# Reworking a two-helix binder, edit by edit

Target, an HTH iclR-type domain-containing protein from Lysobacter: MAGAVMTSDLRRFVVAKIHSVPMLEALLLLRSRDDGWATGELAARLYLPESRVRQLLGELCHERLATMDGDRARYAPTSADVEQIVDALAATYSRHVVAVTELIHSGVGRQARDFADAFVLRRDE

Starting binder, a 63-residue minibinder: MIENPDEIIRYYREQLRAMEKRLERLLKEALNDPEARERYRALFREYLDLEDDFEFFLRLFRQ

The predicted pose of the binder on its target:
Amino acid sequence: MAGAVMTSDLRRFVVAKIHSVPMLEALLLLRSRDDGWATGELAARLYLPESRVRQLLGELCHERLATMDGDRARYAPTSADVEQIVDALAATYSRHVVAVTELIHSGVGRQARDFADAFVLRRDE
Amino acid sequence: MIENPDEIIRYYREQLRAMEKRLERLLKEALNDPEARERYRALFREYLDLEDDFEFFLRLFRQ
């Protein structure tokens, strides 16, 4: 049987670094263009408000996947190893979008829901 | 580039429909049970988050 859809390294990368589907889409757009994206340009392409895109770009910079030069964001993996993992992620996402999306939701969505449930219960009492 | 947009659209439709049915059952329980009310609220937030991602994909695919 041809190998698993995702390697363990790729799964660990997604769980650790990719916080949402829009974050992944933003990452892949940055990767697609060497000269980067203005924030407003990226927001228009993603059909998201600029405030949301600034949040996504902040997350990407925090994970050391992007840099900002003024209002312009650029793809900036810190090593060839990271670049190779993101290349594999792009290919896997293209061919197996449900598997990648499900991984993102199962890790982040459950943690966020669990925290929100605890917070809401304390607040509503 | 996503090779099979219909696949992810079906995924979201199935997930959202399943959650809608669960929300309906929890809402009925919530009439008489404060703990069911809190579970309803938590599930409803998860539903809205998933719906946001579904609408995000629809906009990207221009559906």

Every structure and every outcome described here is a computer prediction; none has been measured in an experiment.

Where does the binder sit? It lies against helical parts of the target and a nearby loop. At one end, binder F56, F57 and L60 on helix 2 meet the target's V21, P22, E25, L46, Y47 and L48. In the middle, binder I8, Y11 and Y12 on helix 1 line up with the target's V97, V98, T101, E102 and H105. At the far end, binder R41 forms a salt bridge with the target's D124. The surface mixes greasy patches with charged residues, so both shape and charge matter. The starting binder is the first parent sequence, and each design below is compared with the parent sequence of its moment.

## N4F + F56Y + L60F

What if two aromatic residues come in and a third gains a hydroxyl? Binder N4, in the leading loop, only grazes the target's V97. On helix 2, F56 packs against the target's V21, P22, E25, L46 and L48, while L60 lies on E25 and Y47.

The combination is predicted to be strongly deleterious, so the parent sequence stays. The model no longer settles on a placement for the binder, leaving no new contacts to read. One possible reason is that the hydroxyl of Y56 sits poorly in a greasy pocket, but the three edits cannot be separated.

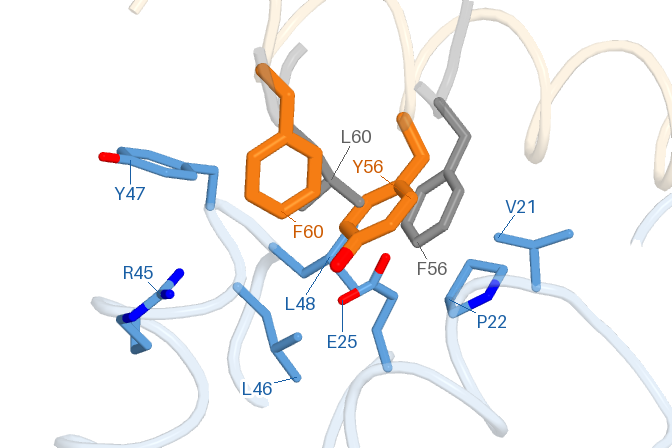
Close-up of F56Y and L60F, old side chains gray and new ones orange, with the target's V21, P22, E25, L46 and Y47 among the residues in blue. Only one of the repeated predictions is pictured each time, with dashes for its possible hydrogen bonds; the discussion ignores those that don't recur across predictions.

## N4L + E38H + E46Q

Does the binder gain from a greasier loop and less negative charge on helix 2? N4 has only its slight touch on the target's V97. E38 packs on the target's L121 but sits near D124, which carries the same charge. E46 touches nothing.

This design is predicted to impair binding severely, and the parent sequence is kept. None of the three new residues holds a steady contact, and the binder's first residues let go of the target's S94 and V97. Removing E38's unfavorable charge is evidently not enough here, though the contacts don't show which edit does the harm.

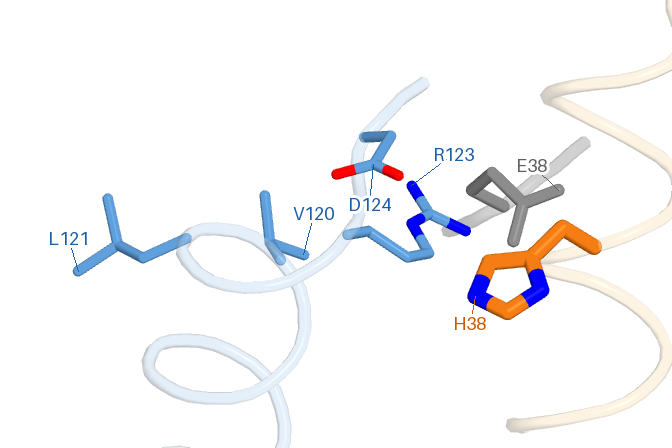
Close-up of E38H near the target's V120, L121, R123 and D124.

## E46V + L60K + R62A

Can L60 be exchanged for a charged residue? In the parent sequence it packs on the target's E25 and Y47. E46 and R62, also on helix 2, make no steady contact, and they become valine and alanine.

Binding is predicted to be impaired, plainly though not drastically, so nothing is carried forward. K60 does form a salt bridge with the target's E25, as opposite charges should, but gives up Y47. V46 reaches G109, and binder Y11 gains a hydrogen bond to H105 as the binder shifts. Meanwhile the backbone hydrogen bonds from M1 and E3 to S94 disappear. These gains and losses don't clearly explain the result.

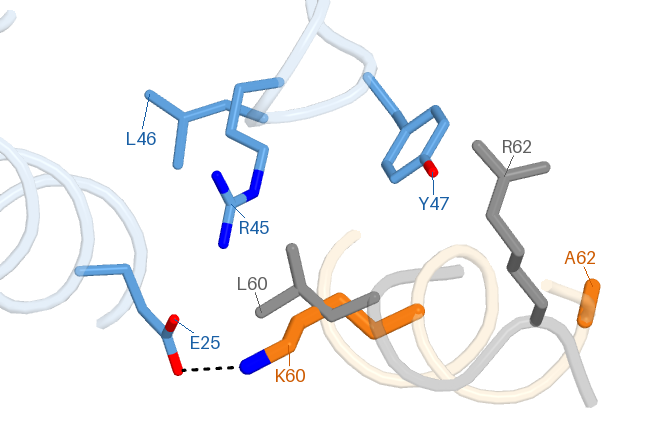
Close-up of L60K and R62A with the target's E25, R45, L46 and Y47.

## L50Q + F57Y + R59K + L60S

How much polarity can the end of helix 2 take? Here L50 packs on the target's H105, and F57 on V21, Y93 and V97. R59 packs on Y47 and its side chain hydrogen-bonds to that residue's backbone. L60 covers E25 and Y47.

The four edits together are predicted to be highly deleterious; the parent sequence remains. Q50 still reaches H105, and K59 still packs on Y47 without the hydrogen bond. Y57 gains a hydrogen bond to Y93 but loses its greasy packing, and S60 hardly reaches Y47. A likely reason is that smaller or more polar side chains cover this greasy surface less well.

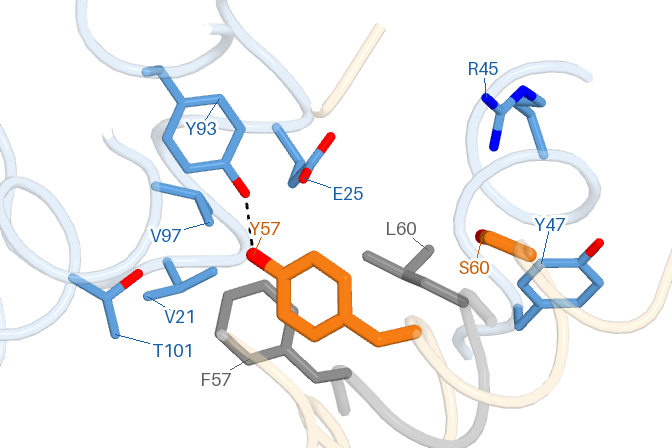
Close-up of F57Y and L60S with the target's V21, E25, Y47, Y93 and V97 among the residues drawn.

## I2E + E38A + R41A + E46F

What happens when charge is added at the start of the binder and removed from helix 2? I2 packs on the target's Y93 and V97. E38 touches L121 near the like-charged D124, R41 holds D124 by a salt bridge, and E46 is idle.

The prediction is deleterious, by a plain margin, and the parent sequence is unchanged. F46 packs on the target's H105, V108 and G109, and A38 touches F119. But E2 and A41 contact nothing. Losing I2's greasy contact and R41's charge pair may outweigh what F46 adds, although the design doesn't isolate either.

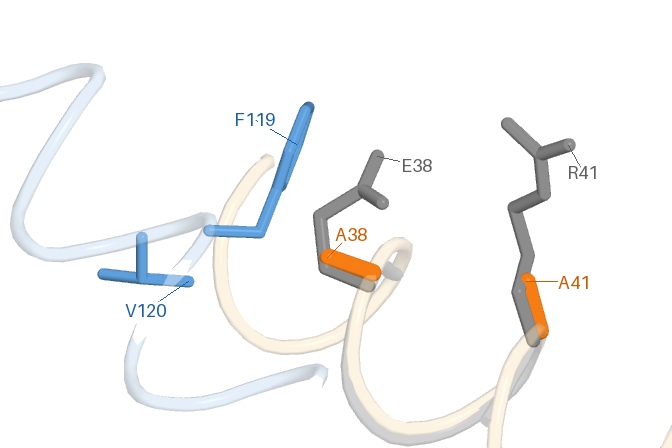
Close-up of E38A and R41A with the target's F119 and V120, the old binder laid onto the new pose.

## I8L + Y11H + F56W

Can three residues at the heart of the interface be swapped for relatives? I8 packs on the target's V97, V98 and T101, Y11 on V98 and E102, and F56 in the pocket formed by V21, P22, E25, L46 and L48.

Together they are predicted to be strongly deleterious, so the parent sequence carries on. No dependable placement of the binder emerges. Tryptophan is larger than phenylalanine and may not fit the F56 pocket, but the other two edits could be equally to blame.

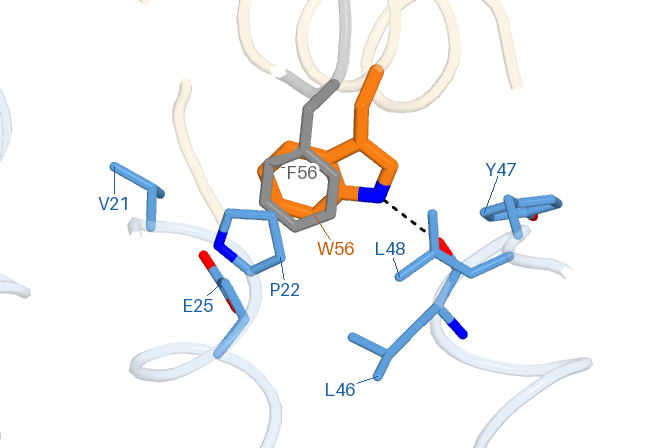
Close-up of F56W with the target's V21, P22, E25, L46, Y47 and L48.

## E38A + R39I + E46F + Q63N

And if helix 2 trades three charged residues for greasy ones? E38 packs on the target's L121 near D124, while R39, E46 and the loop residue Q63 have no steady contact.

This design is predicted to improve binding by a plain margin. All four edits are carried forward into the new parent sequence. I39 packs on the target's F115, A116 and F119; F46 covers H105, V108, G109 and R113; N63 touches Y47. The binder shifts, giving Y11 a hydrogen bond to H105 while Y12 loses its own, as do M1 and E3 theirs to S94. The likely reason is that greasy side chains now cover greasy target surface. E38A and E46F also appeared in the preceding losing combination, so they don't guarantee a gain by themselves.

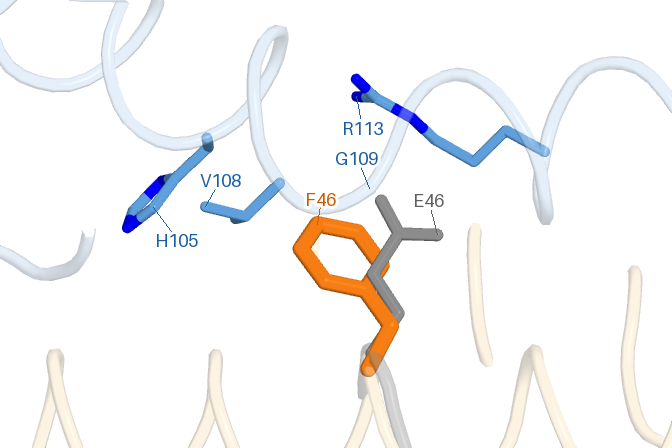
Close-up of E46F with the target's H105, V108, G109 and R113, the old binder laid onto the new pose.

## E7R + Y11H + D33Y + L60V

Will the new parent sequence accept changes along both helices and the loop between them? E7 packs on the target's V98. Y11 packs on V98, T101, E102 and H105 and hydrogen-bonds to H105. D33 packs on F119 and pairs with R123, and L60 covers E25, L46 and Y47.

It is predicted to fare far worse, and none of the edits is kept. The binder's position becomes uncertain. Y11 is a hub of contacts, and the smaller histidine may not replace them, though the other edits confuse the picture.

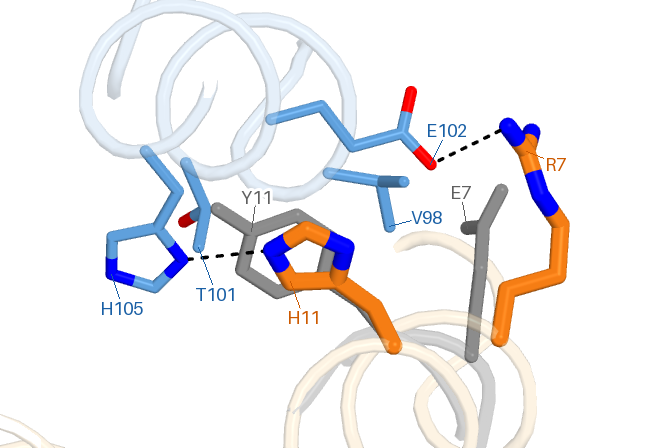
Close-up of Y11H and E7R with the target's V98, T101, E102 and H105.

## Y12F + E35G + I39L + L43I

Are near-equivalents good enough? Y12 packs on the target's T101 and H105, I39 on F115, A116 and F119, and L43 on A112 and R113. The less conservative edit is at E35, which packs on F119 and forms a salt bridge with R122.

Binding is predicted to be greatly impaired, and the parent sequence holds. F12 keeps both contacts, but L39 barely meets A116 and I43 meets nothing. Glycine has no side chain with which to pair with R122, and salt bridges from binder R22 to D117 and R25 to D124 vanish too. Lost charge pairing is a plausible part of the cause.

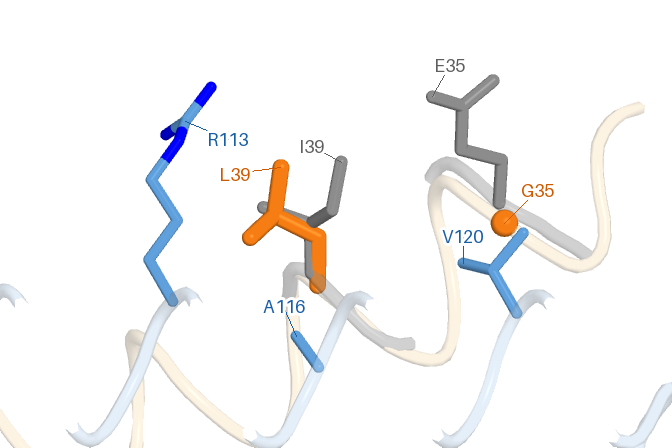
Close-up of I39L and E35G with the target's R113, A116 and V120, the old binder laid onto the new pose.

## Y12M + Q15L + F56Y

Does F56 tolerate a hydroxyl in this newer setting? It still packs on the target's V21, P22, E25, L46 and L48. On helix 1, Y12 lies against T101 and H105, and Q15 just brushes R113.

The answer is predicted to be strongly deleterious, leaving the parent sequence as it was. Again no reliable pose forms. The added polarity of Y56 in a greasy pocket is a reasonable suspect, but Y12M and Q15L came with it.

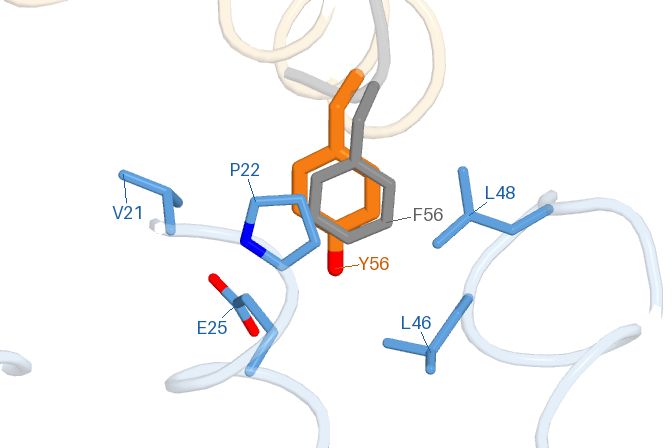
Close-up of F56Y with the target's V21, P22, E25, L46 and L48.

## Y11N + M19E + D53L + N63Y

What if polar and greasy residues trade places? Y11 packs on the target's V98, T101, E102 and H105 with a hydrogen bond to H105. M19 packs on R113, D53 packs on V21 and hydrogen-bonds to H105, and N63 touches Y47.

A large loss is predicted, and the parent sequence stays. The binder cannot be placed with confidence. Asparagine is much smaller than tyrosine and lacks its ring, and leucine cannot make D53's hydrogen bond; either could contribute.

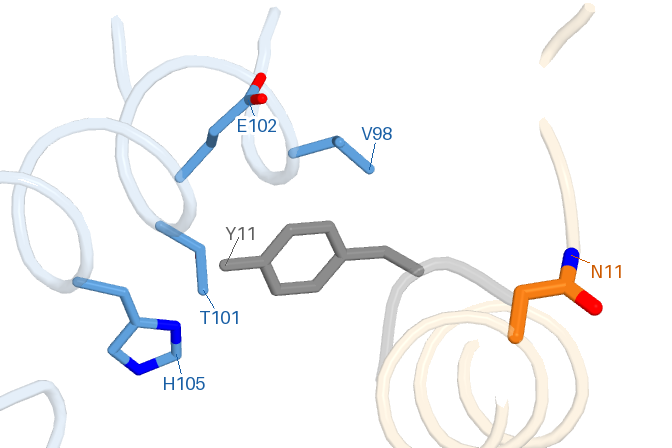
Close-up of Y11N with the target's V98, T101, E102 and H105, the variant laid onto the earlier design's pose.

## L26W + F46M + F56I

Can greasy residues be shuffled freely? L26 on helix 1 packs on the target's F119. F46 lies on H105, V108, G109 and R113, and F56 fills its pocket at V21, P22, E25, L46 and L48.

The set is predicted to be highly deleterious and is not carried forward. The modelled binder loses its settled position. All three replacements are greasy, so greasiness alone is apparently not sufficient; size and shape probably count, though no single edit can be blamed.

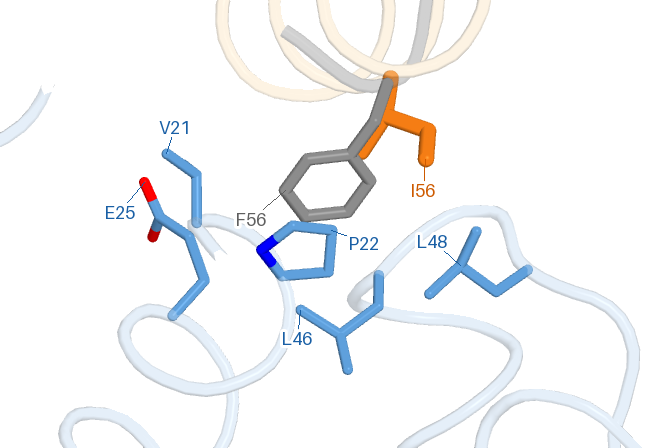
Close-up of F56I with the target's V21, P22, E25, L46 and L48.

## Q15Y + I39V + L43Y

What does a larger residue at 43 do, beside a slightly smaller one at 39? L43 packs on the target's A112 and R113, I39 on F115, A116 and F119, and Q15 barely reaches R113.

The edits are predicted to impair binding, by a plain margin, so the parent sequence persists. Y15 gains a hydrogen bond to R113, V39 keeps all its contacts, and F57 returns to V21 and V97. Y43, however, exchanges A112 for A116, and binder M19 loses R113. The bulk of Y43 may disturb local packing, but the evidence is mixed.

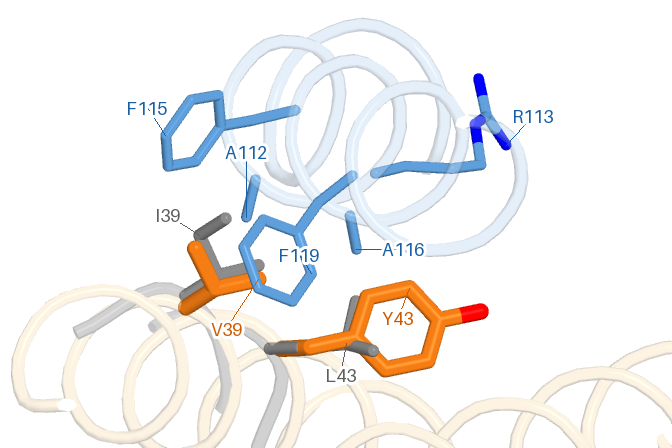
Close-up of I39V and L43Y with the target's A112, R113, F115, A116 and F119.

## E7D + M19L + D33S + L60K

Is there slack in the interface? E7 packs on the target's V98, and M19 on R113. D33 packs on F119 and pairs with R123, while L60 covers E25, L46 and Y47.

This one is predicted to be neutral, and the parent sequence is retained. L19 still packs on R113. D7 and S33 keep only slight contacts, as expected of shorter side chains, and K60 forms a salt bridge with E25. That new charge pair may offset the one lost at D33.

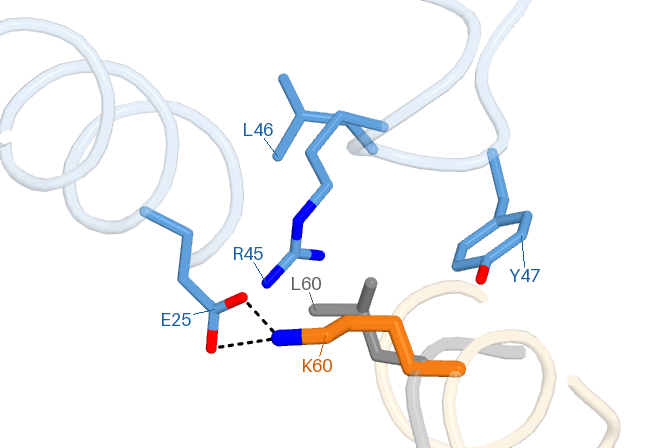
Close-up of L60K with the target's E25, R45, L46 and Y47.

## D33L + L43F + R59I

What if the binder becomes greasier at three places? D33 packs on the target's F119 and pairs with R123. L43 rests on A112 and R113. R59 packs on Y47 and hydrogen-bonds to its backbone.

The change is predicted to be severely deleterious, and no edit is adopted. F43 adds A116 to its contacts and I59 still packs on Y47, but L33 touches nothing. Binder M19, R25 and L26 also lose R113, D124 and F119 respectively. Bulkier F43 may push its neighbors out of place; the loss of D33's charge alone is a weaker explanation, since D33S sat in a neutral design.

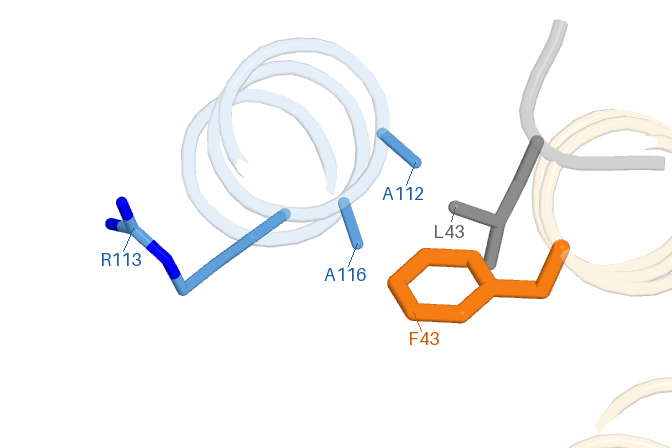
Close-up of L43F with the target's A112, R113 and A116.

## E3D + D49H + L60K

Can an idle position on helix 2 be put to work? D49 has no steady contact, nor does E3 in the loop. L60 packs on the target's E25, L46 and Y47.

Together these edits are predicted to be beneficial, by a plain margin, and all three join the parent sequence. The H49 side chain hydrogen-bonds to the backbone of the target's H19 and packs on S20 and V108. K60 pairs with E25, while D3 remains idle. Binder R22 now packs on R113 despite their like charges, and F46 lets R113 go. H49's new contacts are the likelier source of the gain, because L60K was also part of a neutral design, but its effect is not isolated.

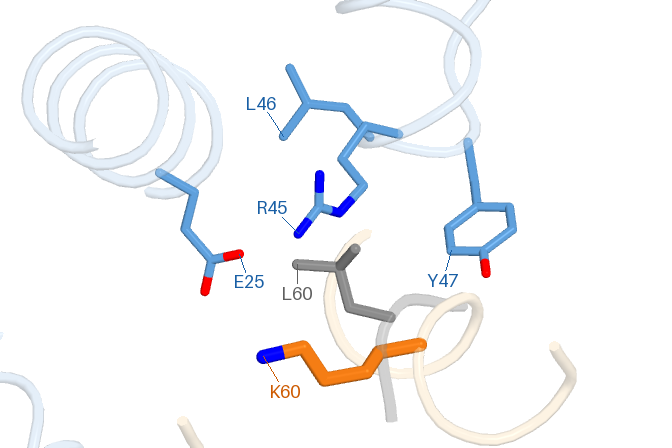
Close-up of L60K with the target's E25, R45, L46 and Y47.

## R25I + E29R + L50F + D53R

How much do the charges matter? R25 packs on the target's V120 and pairs with D124; E29 packs on F119 and pairs with R123. L50 lies on H105. D53 packs on V21, and its side chain hydrogen-bonds to H105 and to V21's backbone.

The combination is predicted to be strongly deleterious, and the parent sequence survives intact. No trustworthy pose remains. E29R would set positive charge against R123, and R25I cannot pair with D124, so disrupted charge matching is a likely factor.

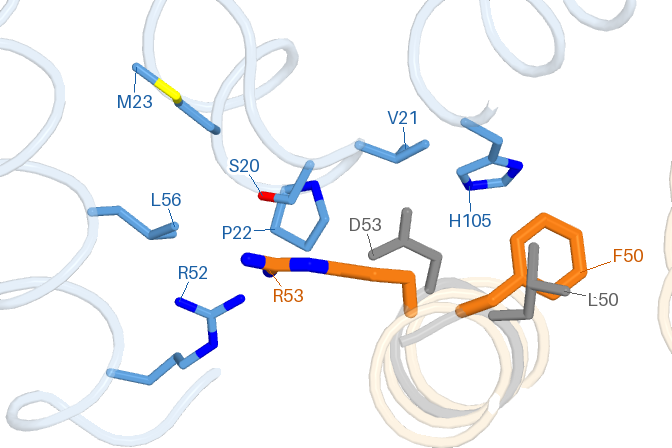
Close-up of D53R and L50F with the target's S20, V21, P22 and H105 among the residues drawn, the variant laid onto the earlier design's pose.

## M1Q + L26Y + A36M + L43V

And what of a smaller residue at 43? L43 packs on the target's A112 and R113. L26 and A36 both pack on F119, and M1 only skims S94.

Binding is predicted to suffer a large impairment, and the parent sequence is unchanged. V43 keeps A112 but not R113, which binder M19 and R22 also abandon. Y26 leaves F119 for a faint touch on A116, while M36 stays on F119. Valine's smaller size may leave R113 poorly covered, though L26Y could matter as much.

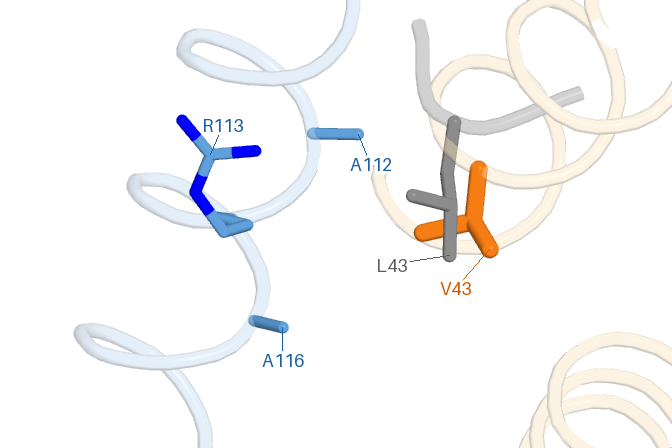
Close-up of L43V with the target's A112, R113 and A116.

## The best design overall

Which sequence comes out on top? It is the parent sequence formed by E3D + D49H + L60K on top of E38A + R39I + E46F + Q63N. It is predicted to be far better than the starting binder, with a confidently modelled interface.

Final binder: MIDNPDEIIRYYREQLRAMEKRLERLLKEALNDPEARAIYRALFRFYLHLEDDFEFFLRKFRN

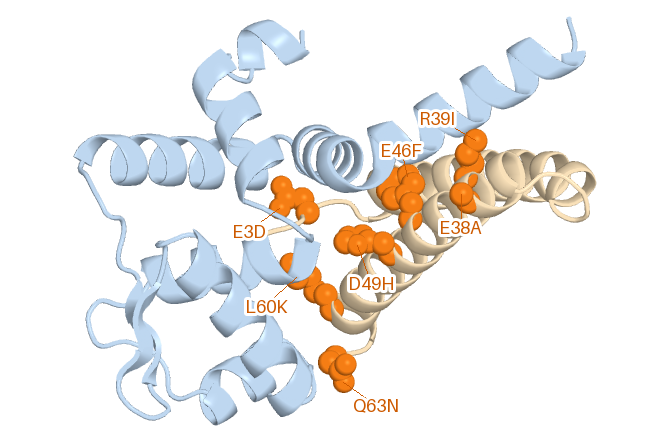
The whole final complex, target in pale blue and binder in pale orange, with the side chains that differ from the start shown as orange spheres.

## What does this target want from a binder?

The predictions favor a close-fitting greasy core. Phenylalanine at binder 56 fills the pocket around the target's V21, P22, L46 and L48; every design with tyrosine, tryptophan or isoleucine there fares far worse, always with other edits alongside. Tyrosine at 11 suits V98, T101 and H105, and designs with histidine or asparagine do badly. Leucine at 43 is favored over isoleucine, valine, phenylalanine and tyrosine: all four came in losing designs, and in each M19 lost its contact with R113.

On helix 2, isoleucine at 39 and phenylalanine at 46 suit the greasy stretch from H105 to F119, although F46 also appears in one losing combination. Histidine at 49 is a promising polar contact with H19. Lysine at 60 can pair with E25, but its designs range from worse through neutral to better, so it is best seen as permitted by context.

Around this core, charges should be matched: positive R22 and R25 face the target's D117 and D124, and negative E29 and E35 face R123 and R122. D53 is worth keeping for its hydrogen bonds. There is some slack: E7D, M19L and D33S were tolerated together.

What the predictions advise against is reversing those charges, putting polar groups into the greasy pocket, or assuming that any greasy residue can replace another. Most edits were tested in company, so these are leanings, not proofs.